# Reshaping an antibody interface against HypA

The target is HypA, a nickel metallochaperone involved in hydrogenase maturation. Its binding site combines a helical face, bearing both charged and nonpolar side chains, with a neighbouring loop and strand.

Target sequence: MHDTFLNERIYEALLELCQKNKILKLNKVNIVVNMDSHISENSLREYFGERNNKIFGNWTEIIVEKQDVGKLNAVIKSIEGESSNE

The binder is an antibody Fv with a heavy chain (HC) and a light chain (LC).

Starting design: VH: EVQLVESGGGLVKPGGSLRLSCAASGFTFSIYIMHWVRQTPEKRLEWVATIFQNPSVTYFPDSVKGRFTISRDNAKNSLYLQMNSLRAEDTAVYYCARERKDALYLRTNVFEVWGQGTTVTVSS VL: DIVMTQTPLSLSVTPGQPASISCKSSQRLVDSDGNGYVNWYLQKPGQSPQLLIYYVSNRASGVPDRFSGSGSGTDFTLKISRVEAEDVGVYYCMQGLGPSATFGGGTKVEIK

Predicted starting complex, target first:
């Protein structure tokens, strides 16, 4: 875990996206990072595992893709989950 | 109306302590990253502290690290800056600031809303 | 860490004329996708700073389109196409490459 600032920004952005889309259980997230980023599925899962929320956790499939995006950035490409039944 | 109002400034001797408060209103305080920024008598702006929605995640420049702590009370819509071991160079107007919410650039700081400021003078 | 060098220190402008303020950073602040980590703030006399431009070129809410930002690499510019009396104040650039933030020294803009 090498970038606490970016990891926390990813975590908070993911929570906001889930809340905006009324996702109660996040099943899958796809995150794009730069080609030379140290962010991986394992590093994100370790960082998220110390957090206590009910929307995502050890059941969430985390996919990290490396592409030529901004060197210092990360992008949440897609989320899939279970929403409220209203 | 979005408002940030600082208080707690005053005159303090070197080595002393002071606690600043920032009262937030007109928005959902608990979902925003918050900052403290100071303006010196020479009119230089300096970032001094950041606190995330998770209040255990905080950041400081080396100039204040170990002397200042930042905290928040979401039930009271309040942000705090505890300043210890104060020095003459800490003399400034202290502003609280609200971070812009944006999912595009995750590694950025943008001070979108500023308070009116509270003055701290550190002098013998 | 990242130093922001701002020029000029002051600028006296005839109303209706353009103004340009330069900010140079000690390291690159624009990513390969063309966006970056430079913001501009205006502090009008007797007021707190207010956000003017974020991410190099995006105007904050309520900011007139006579204000524009640009930049690449380490060179950033704020332009005012037609200066008005309400534009008087001190302009600051800032690098916002988290976790840190560093401000330029400021440019005072006055009407002549």

Numbering runs sequentially along each chain rather than following an antibody scheme. Binder residues carry HC or LC, and unprefixed residues belong to the target. All structures and binding outcomes here come from computation, and none has been measured.

## 1. HC Q53L

In the starting design, HC Q53 of CDR-H2 rests against E12. What happens when leucine takes its place?

Prediction: The variant scores below the starting design, which remains the running best. It yields no reliable bound structure, so contacts cannot explain the result, though a nonpolar side chain may be a poor neighbour for glutamate.

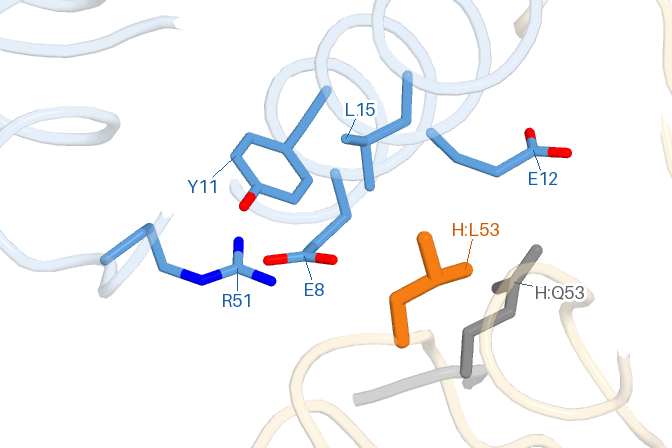
HC Q53L near target E8, E12 and R51, with the old side chain in gray, the new one in orange and target residues in blue. The close-ups each come from a single predicted structure, whose polar contacts are dashed; only those that persist from model to model count as bonds in the text.

## 2. HC Q53H

How does histidine, a polar ring, compare with HC Q53 beside E12?

Prediction: This change is predicted to weaken binding, and glutamine stays. The binder's placement is again uncertain. Polarity alone may be insufficient without glutamine's flexibility.

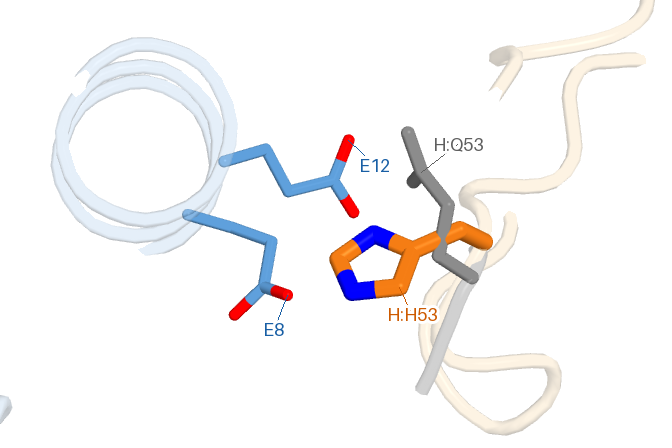
HC Q53H beside target E8 and E12.

## 3. LC G98F/P99F

In CDR-L3, LC G98 grazes F5 and LC P99 sits against it. What if both become phenylalanine?

Prediction: The pair scores below the running best and is dropped. No dependable pose emerges. Glycine and proline often set a loop's shape, so two bulky rings might distort it, but neither change is tested alone.

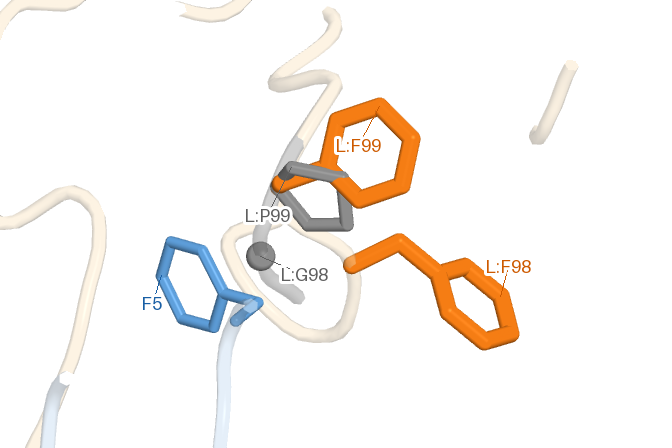
LC G98F/P99F near target F5, with the variant laid onto the earlier design's pose.

## 4. HC A103L

HC A103, in CDR-H3, has no consistent contact with the target. What does the longer leucine do here?

Prediction: It is predicted to strengthen binding greatly, and the variant becomes the running best. HC L103 reaches A13, E16 and L17 on the helix, while HC D102 gains a backbone hydrogen bond to R9. Leucine probably buries a largely nonpolar patch that alanine is too short to cover.

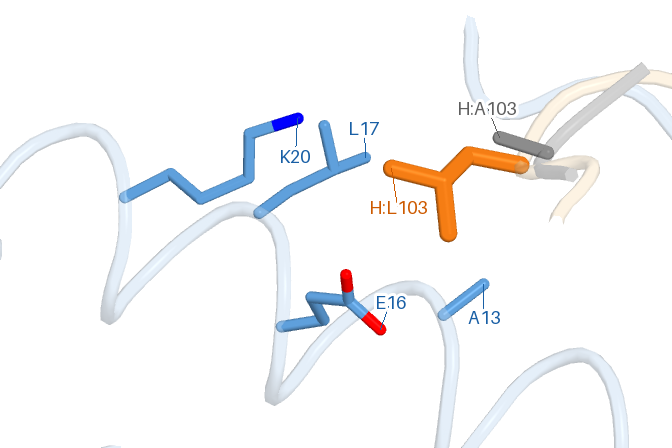
HC A103L among target A13, E16, L17 and K20.

## 5. HC F52L

The ring of HC F52, in CDR-H2, lies across F5, E8 and R9. How does leucine fare in its place?

Prediction: Leucine scores below the running best, so phenylalanine is kept. HC L52 still meets F5 and E8 but loses R9, and the HC D102 hydrogen bond to R9 also disappears. A broad, flat ring seems to cover this surface better than a smaller, branched group.

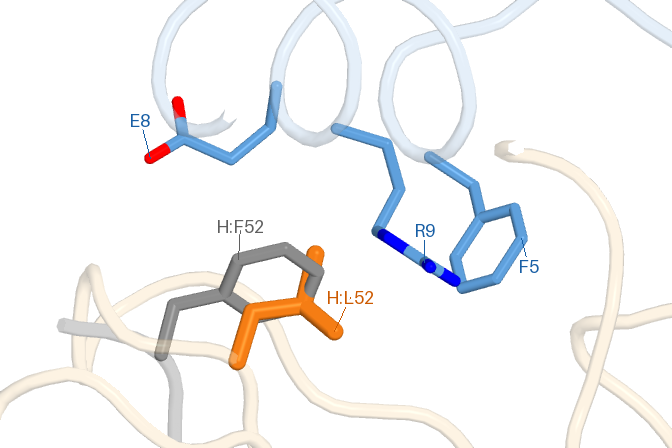
HC F52L with target F5, E8 and R9.

## 6. HC L104Y and LC D33N

HC L104 only skims the stretch from N73 to I76, while LC D33, in CDR-L1, contacts V69. What follows when they become tyrosine and asparagine, respectively?

Prediction: The variant scores above the running best, and both changes are carried forward. HC Y104 settles against L17 and I76, whereas LC N33 merely brushes D68. K71 gains a hydrogen bond from LC Q27, another to its backbone from LC Y37, and contact with LC L97. The HC D102 bond to R9 is lost. Tyrosine may help by spanning helix and strand, but the light-chain contacts change too, so the credit cannot be divided.

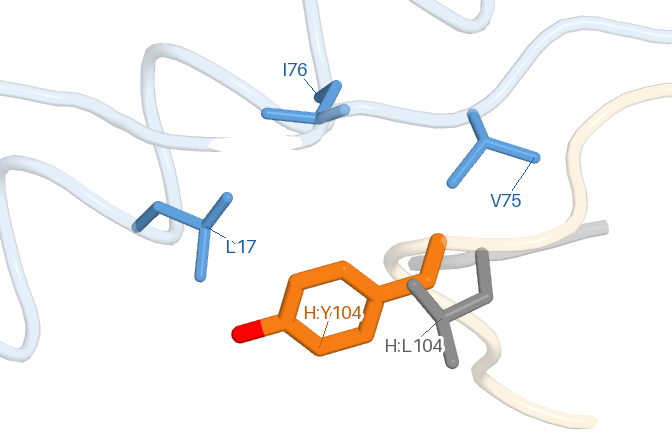
HC L104Y near target L17, V75 and I76.

## 7. HC L103I/Y105V

HC L103 covers A13, E16 and L17, and HC Y105 leans on V75. What is the effect of placing isoleucine and valine at these positions?

Prediction: Together they are predicted to weaken binding sharply, and neither is kept. HC I103 retains leucine's partners, but HC V105 leaves V75 and makes only glancing contact with R9 and N73. The light-chain interactions with K71 vanish, although LC N33 meets V69 and HC D102 regains its bond to R9. The cause could be the missing ring or the effect of two beta-branched residues on the loop's shape.

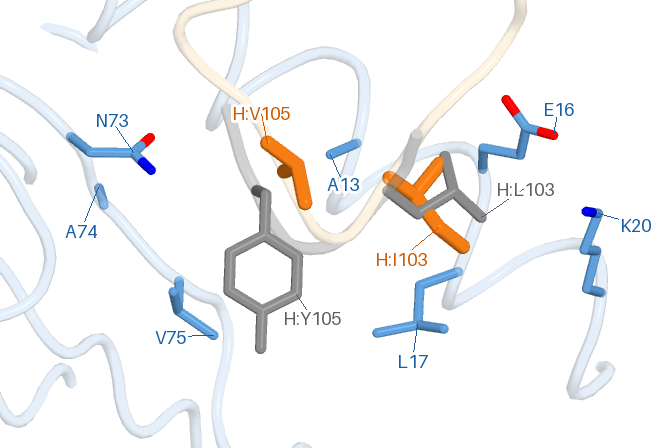
HC L103I/Y105V with target A13, E16, L17, N73 and V75.

## 8. HC L103D

What if HC L103, against A13, E16 and L17, becomes the shorter, negatively charged aspartate?

Prediction: The variant scores far below the running best and is set aside. Its bound arrangement cannot be modelled with confidence. Aspartate plausibly gives up nonpolar contact while bringing a like charge close to E16.

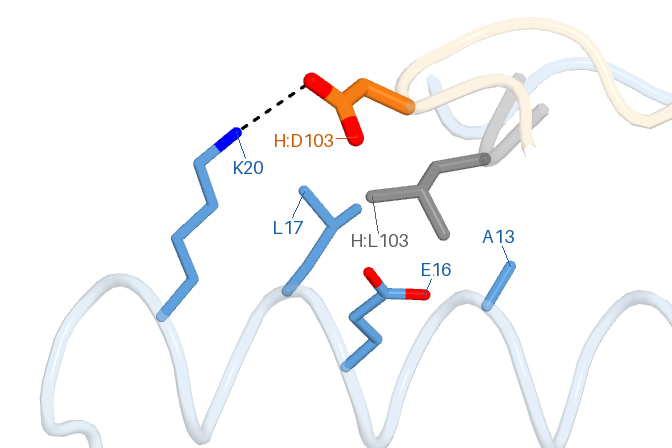
HC L103D beside target A13, E16, L17 and K20.

## 9. HC T108P

HC T108, in CDR-H3, makes a backbone hydrogen bond to R9. How does the interface respond to proline here?

Prediction: Proline is predicted to strengthen binding and joins the running best. HC P108 lies against F5, and R9 changes partners. It gains a salt bridge with HC E99 and a backbone hydrogen bond from HC R107 while losing contact with HC I33. HC L106 gives up backbone bonds to R9 and N73 and gains contact with A13. Proline may both supply a nonpolar surface for F5 and hold the loop in a favorable shape.

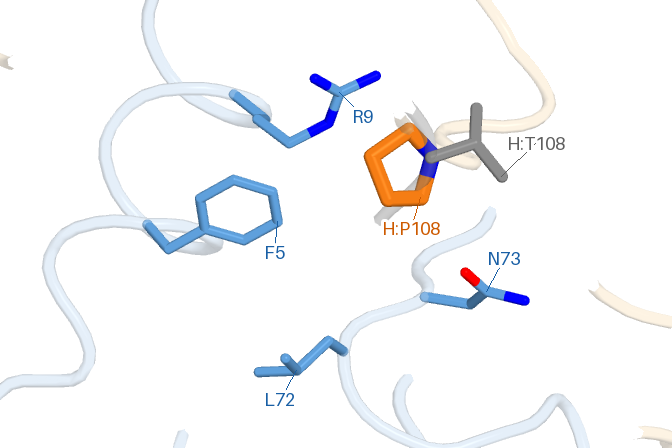
HC T108P near target F5, R9, L72 and N73.

## 10. HC L103Y

How does tyrosine, with its ring and hydroxyl group, compare with HC L103 on A13, E16 and L17?

Prediction: Tyrosine scores below the running best, and leucine stays. HC Y103 hydrogen-bonds to E16 and touches E16, L17 and K20, but no longer A13. HC K101 loses its packing against E16, and several backbone hydrogen bonds rearrange. The longer side chain appears to overshoot the patch that leucine fits.

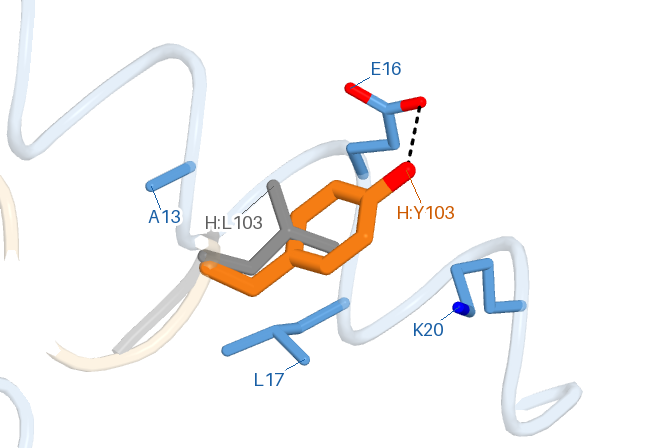
HC L103Y among target A13, E16, L17 and K20.

## 11. HC L103W/L106W

HC L103 contacts A13, E16 and L17. HC L106 nestles among I10, A13, A74 and I76, pairing its backbone with that of A74. What happens with tryptophan at both positions?

Prediction: Binding is predicted to weaken greatly, so both leucines remain. There is no trustworthy pose to inspect. The large rings may crowd the helix and strand, though either change could be responsible.

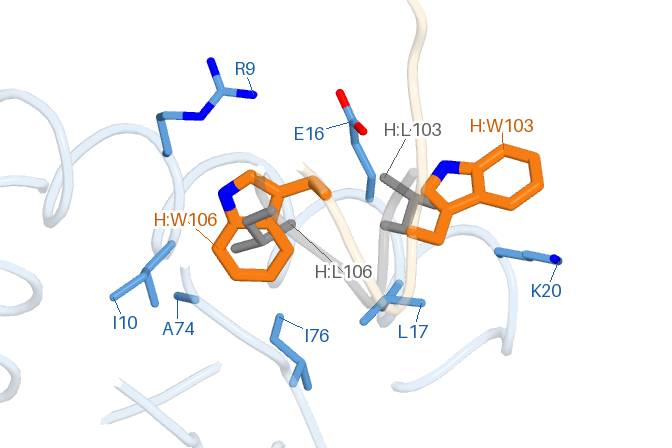
HC L103W/L106W with target I10, E16, L17, A74 and I76.

## 12. HC E99H/P108S

Within CDR-H3, HC E99 forms a salt bridge with R9 and HC P108 touches F5. What do histidine and serine do in their respective places?

Prediction: This variant scores far below the running best and is discarded. HC H99 hardly reaches R9, and HC S108 trades the F5 contact for a backbone hydrogen bond to R9. HC I33 and HC L106 engage R9 again, while HC Y104 loses its hold on L17 and I76. Removing the charge pair and the proline together probably reorganizes the loop, but their separate effects are unknown.

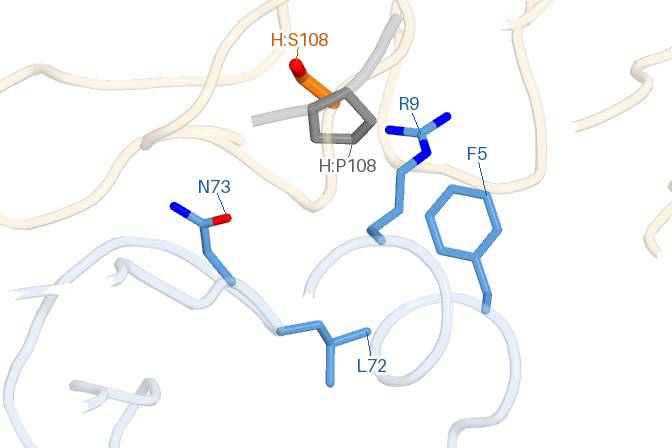
HC P108S near target F5, R9, L72 and N73.

## 13. HC F52H

HC F52 spans F5, E8 and R9. What comes of exchanging its ring for histidine's smaller, polar one?

Prediction: The exchange is predicted to weaken binding and is not kept. HC H52 contacts E8, R9 and E12 and hydrogen-bonds to E12, but loses F5. The bond from HC Y59 to the F5 backbone also goes, as does the HC R107 backbone bond to R9. As with leucine, the likely cost is incomplete coverage of phenylalanine's patch.

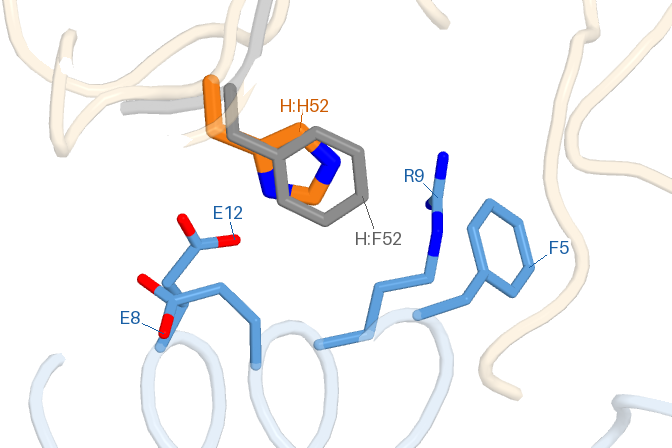
HC F52H with target F5, E8, R9 and E12.

## 14. LC Y37K

LC Y37, in CDR-L1, rests on G70 and hydrogen-bonds to the K71 backbone. What difference does lysine make?

Prediction: The variant scores about level with the running best, which keeps tyrosine. LC K37 preserves the K71 bond and adds one to N73, perhaps offsetting the lost G70 contact.

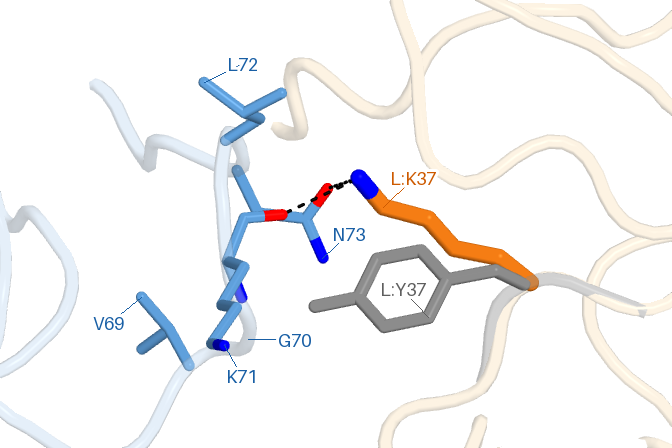
LC Y37K beside target G70, K71 and N73.

## 15. HC Q53R

HC Q53 lies against the acidic E12. How does positively charged arginine fare there?

Prediction: Predicted binding is essentially unchanged, and glutamine is retained. HC R53 stays against E12 and makes a backbone hydrogen bond to it, but no salt bridge appears. E12 also gains contact with HC F52 and a backbone bond from HC N54. Given the leucine and histidine results, a long, flexible, polar side chain seems to matter more than charge.

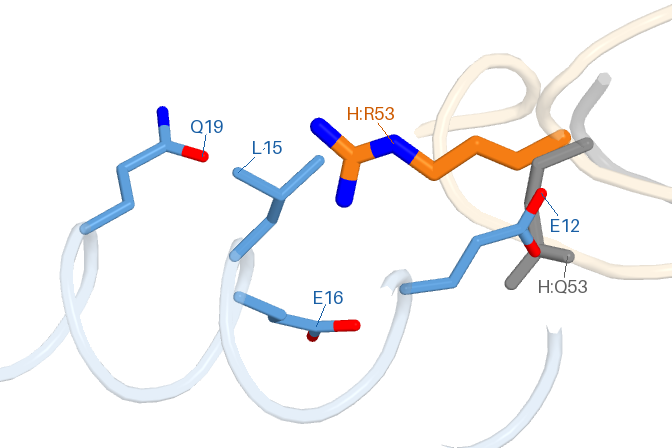
HC Q53R near target E12, L15, E16 and Q19.

## 16. HC L106S/P108R

HC L106 sits among I10, A13, A74 and I76, and HC P108 meets F5. What results when they become serine and arginine, respectively?

Prediction: The pair scores far below the running best and is not adopted. Both new residues make backbone hydrogen bonds to R9, and HC S106 touches N73, but the former nonpolar contacts are gone. The binder shifts, with HC L103 leaving its helical patch and HC Y105 moving onto A13. Losing a hydrophobic anchor, the loop's proline or both may explain the decline.

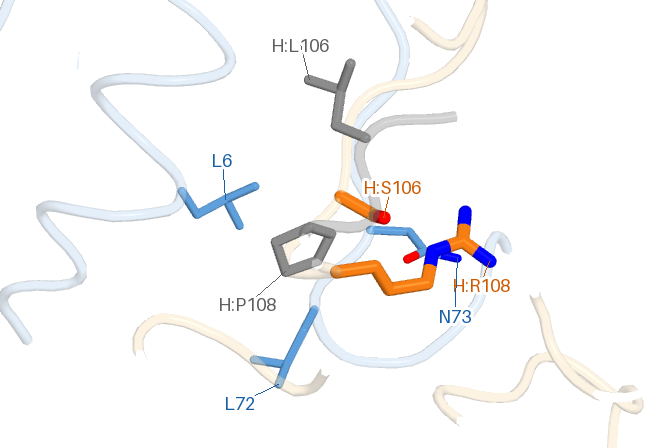
HC L106S/P108R near target L6, L72 and N73, with the old binder laid onto the new pose.

## Which design ranks highest?

The overall best carries HC A103L/L104Y/T108P and LC D33N. It scores far above the starting design, and its interface is modelled with confidence.

Final design: VH: EVQLVESGGGLVKPGGSLRLSCAASGFTFSIYIMHWVRQTPEKRLEWVATIFQNPSVTYFPDSVKGRFTISRDNAKNSLYLQMNSLRAEDTAVYYCARERKDLYYLRPNVFEVWGQGTTVTVSS VL: DIVMTQTPLSLSVTPGQPASISCKSSQRLVDSNGNGYVNWYLQKPGQSPQLLIYYVSNRASGVPDRFSGSGSGTDFTLKISRVEAEDVGVYYCMQGLGPSATFGGGTKVEIK

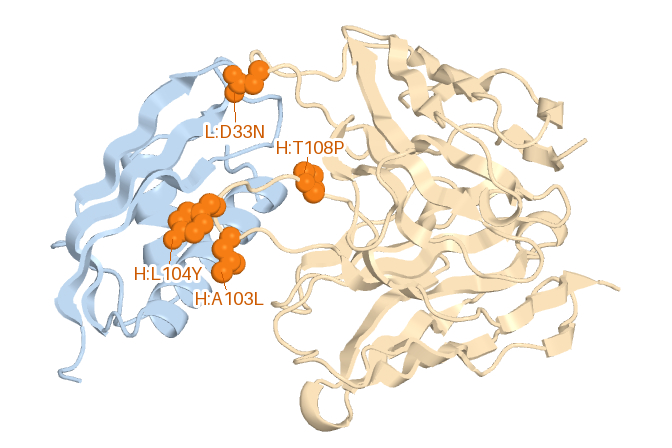
The whole final complex, with the target in pale blue, the binder in pale orange and side chains that differ from the start as orange spheres.

## What does HypA want from a binder?

The predictions favor a CDR-H3 that lays hydrophobic side chains across the helix and strand. Leucine at HC 103 covers A13, E16 and L17 and gives the clearest gain from a single change. Beside it, HC Y104 spans L17 and I76, HC Y105 meets V75, and HC L106 sits among I10, A13, A74 and I76, although these positions are tested only in paired changes.

Around F5 and R9, the favored arrangement has phenylalanine at HC 52, proline at HC 108 and an acidic partner for R9 at HC 99. Two polar positions allow some choice: glutamine or arginine at HC 53, and tyrosine or lysine as a hydrogen-bond donor at LC 37.

The predictions argue against a tiny, acidic or aromatic residue at HC 103, smaller replacements for HC F52, and leucine or histidine at HC 53. They also disfavor paired phenylalanines at LC 98 and LC 99, and combinations that shrink HC Y105, resize HC L106 or remove HC P108. In these models, an added hydrogen bond does not make up for lost nonpolar contact at the core of the site.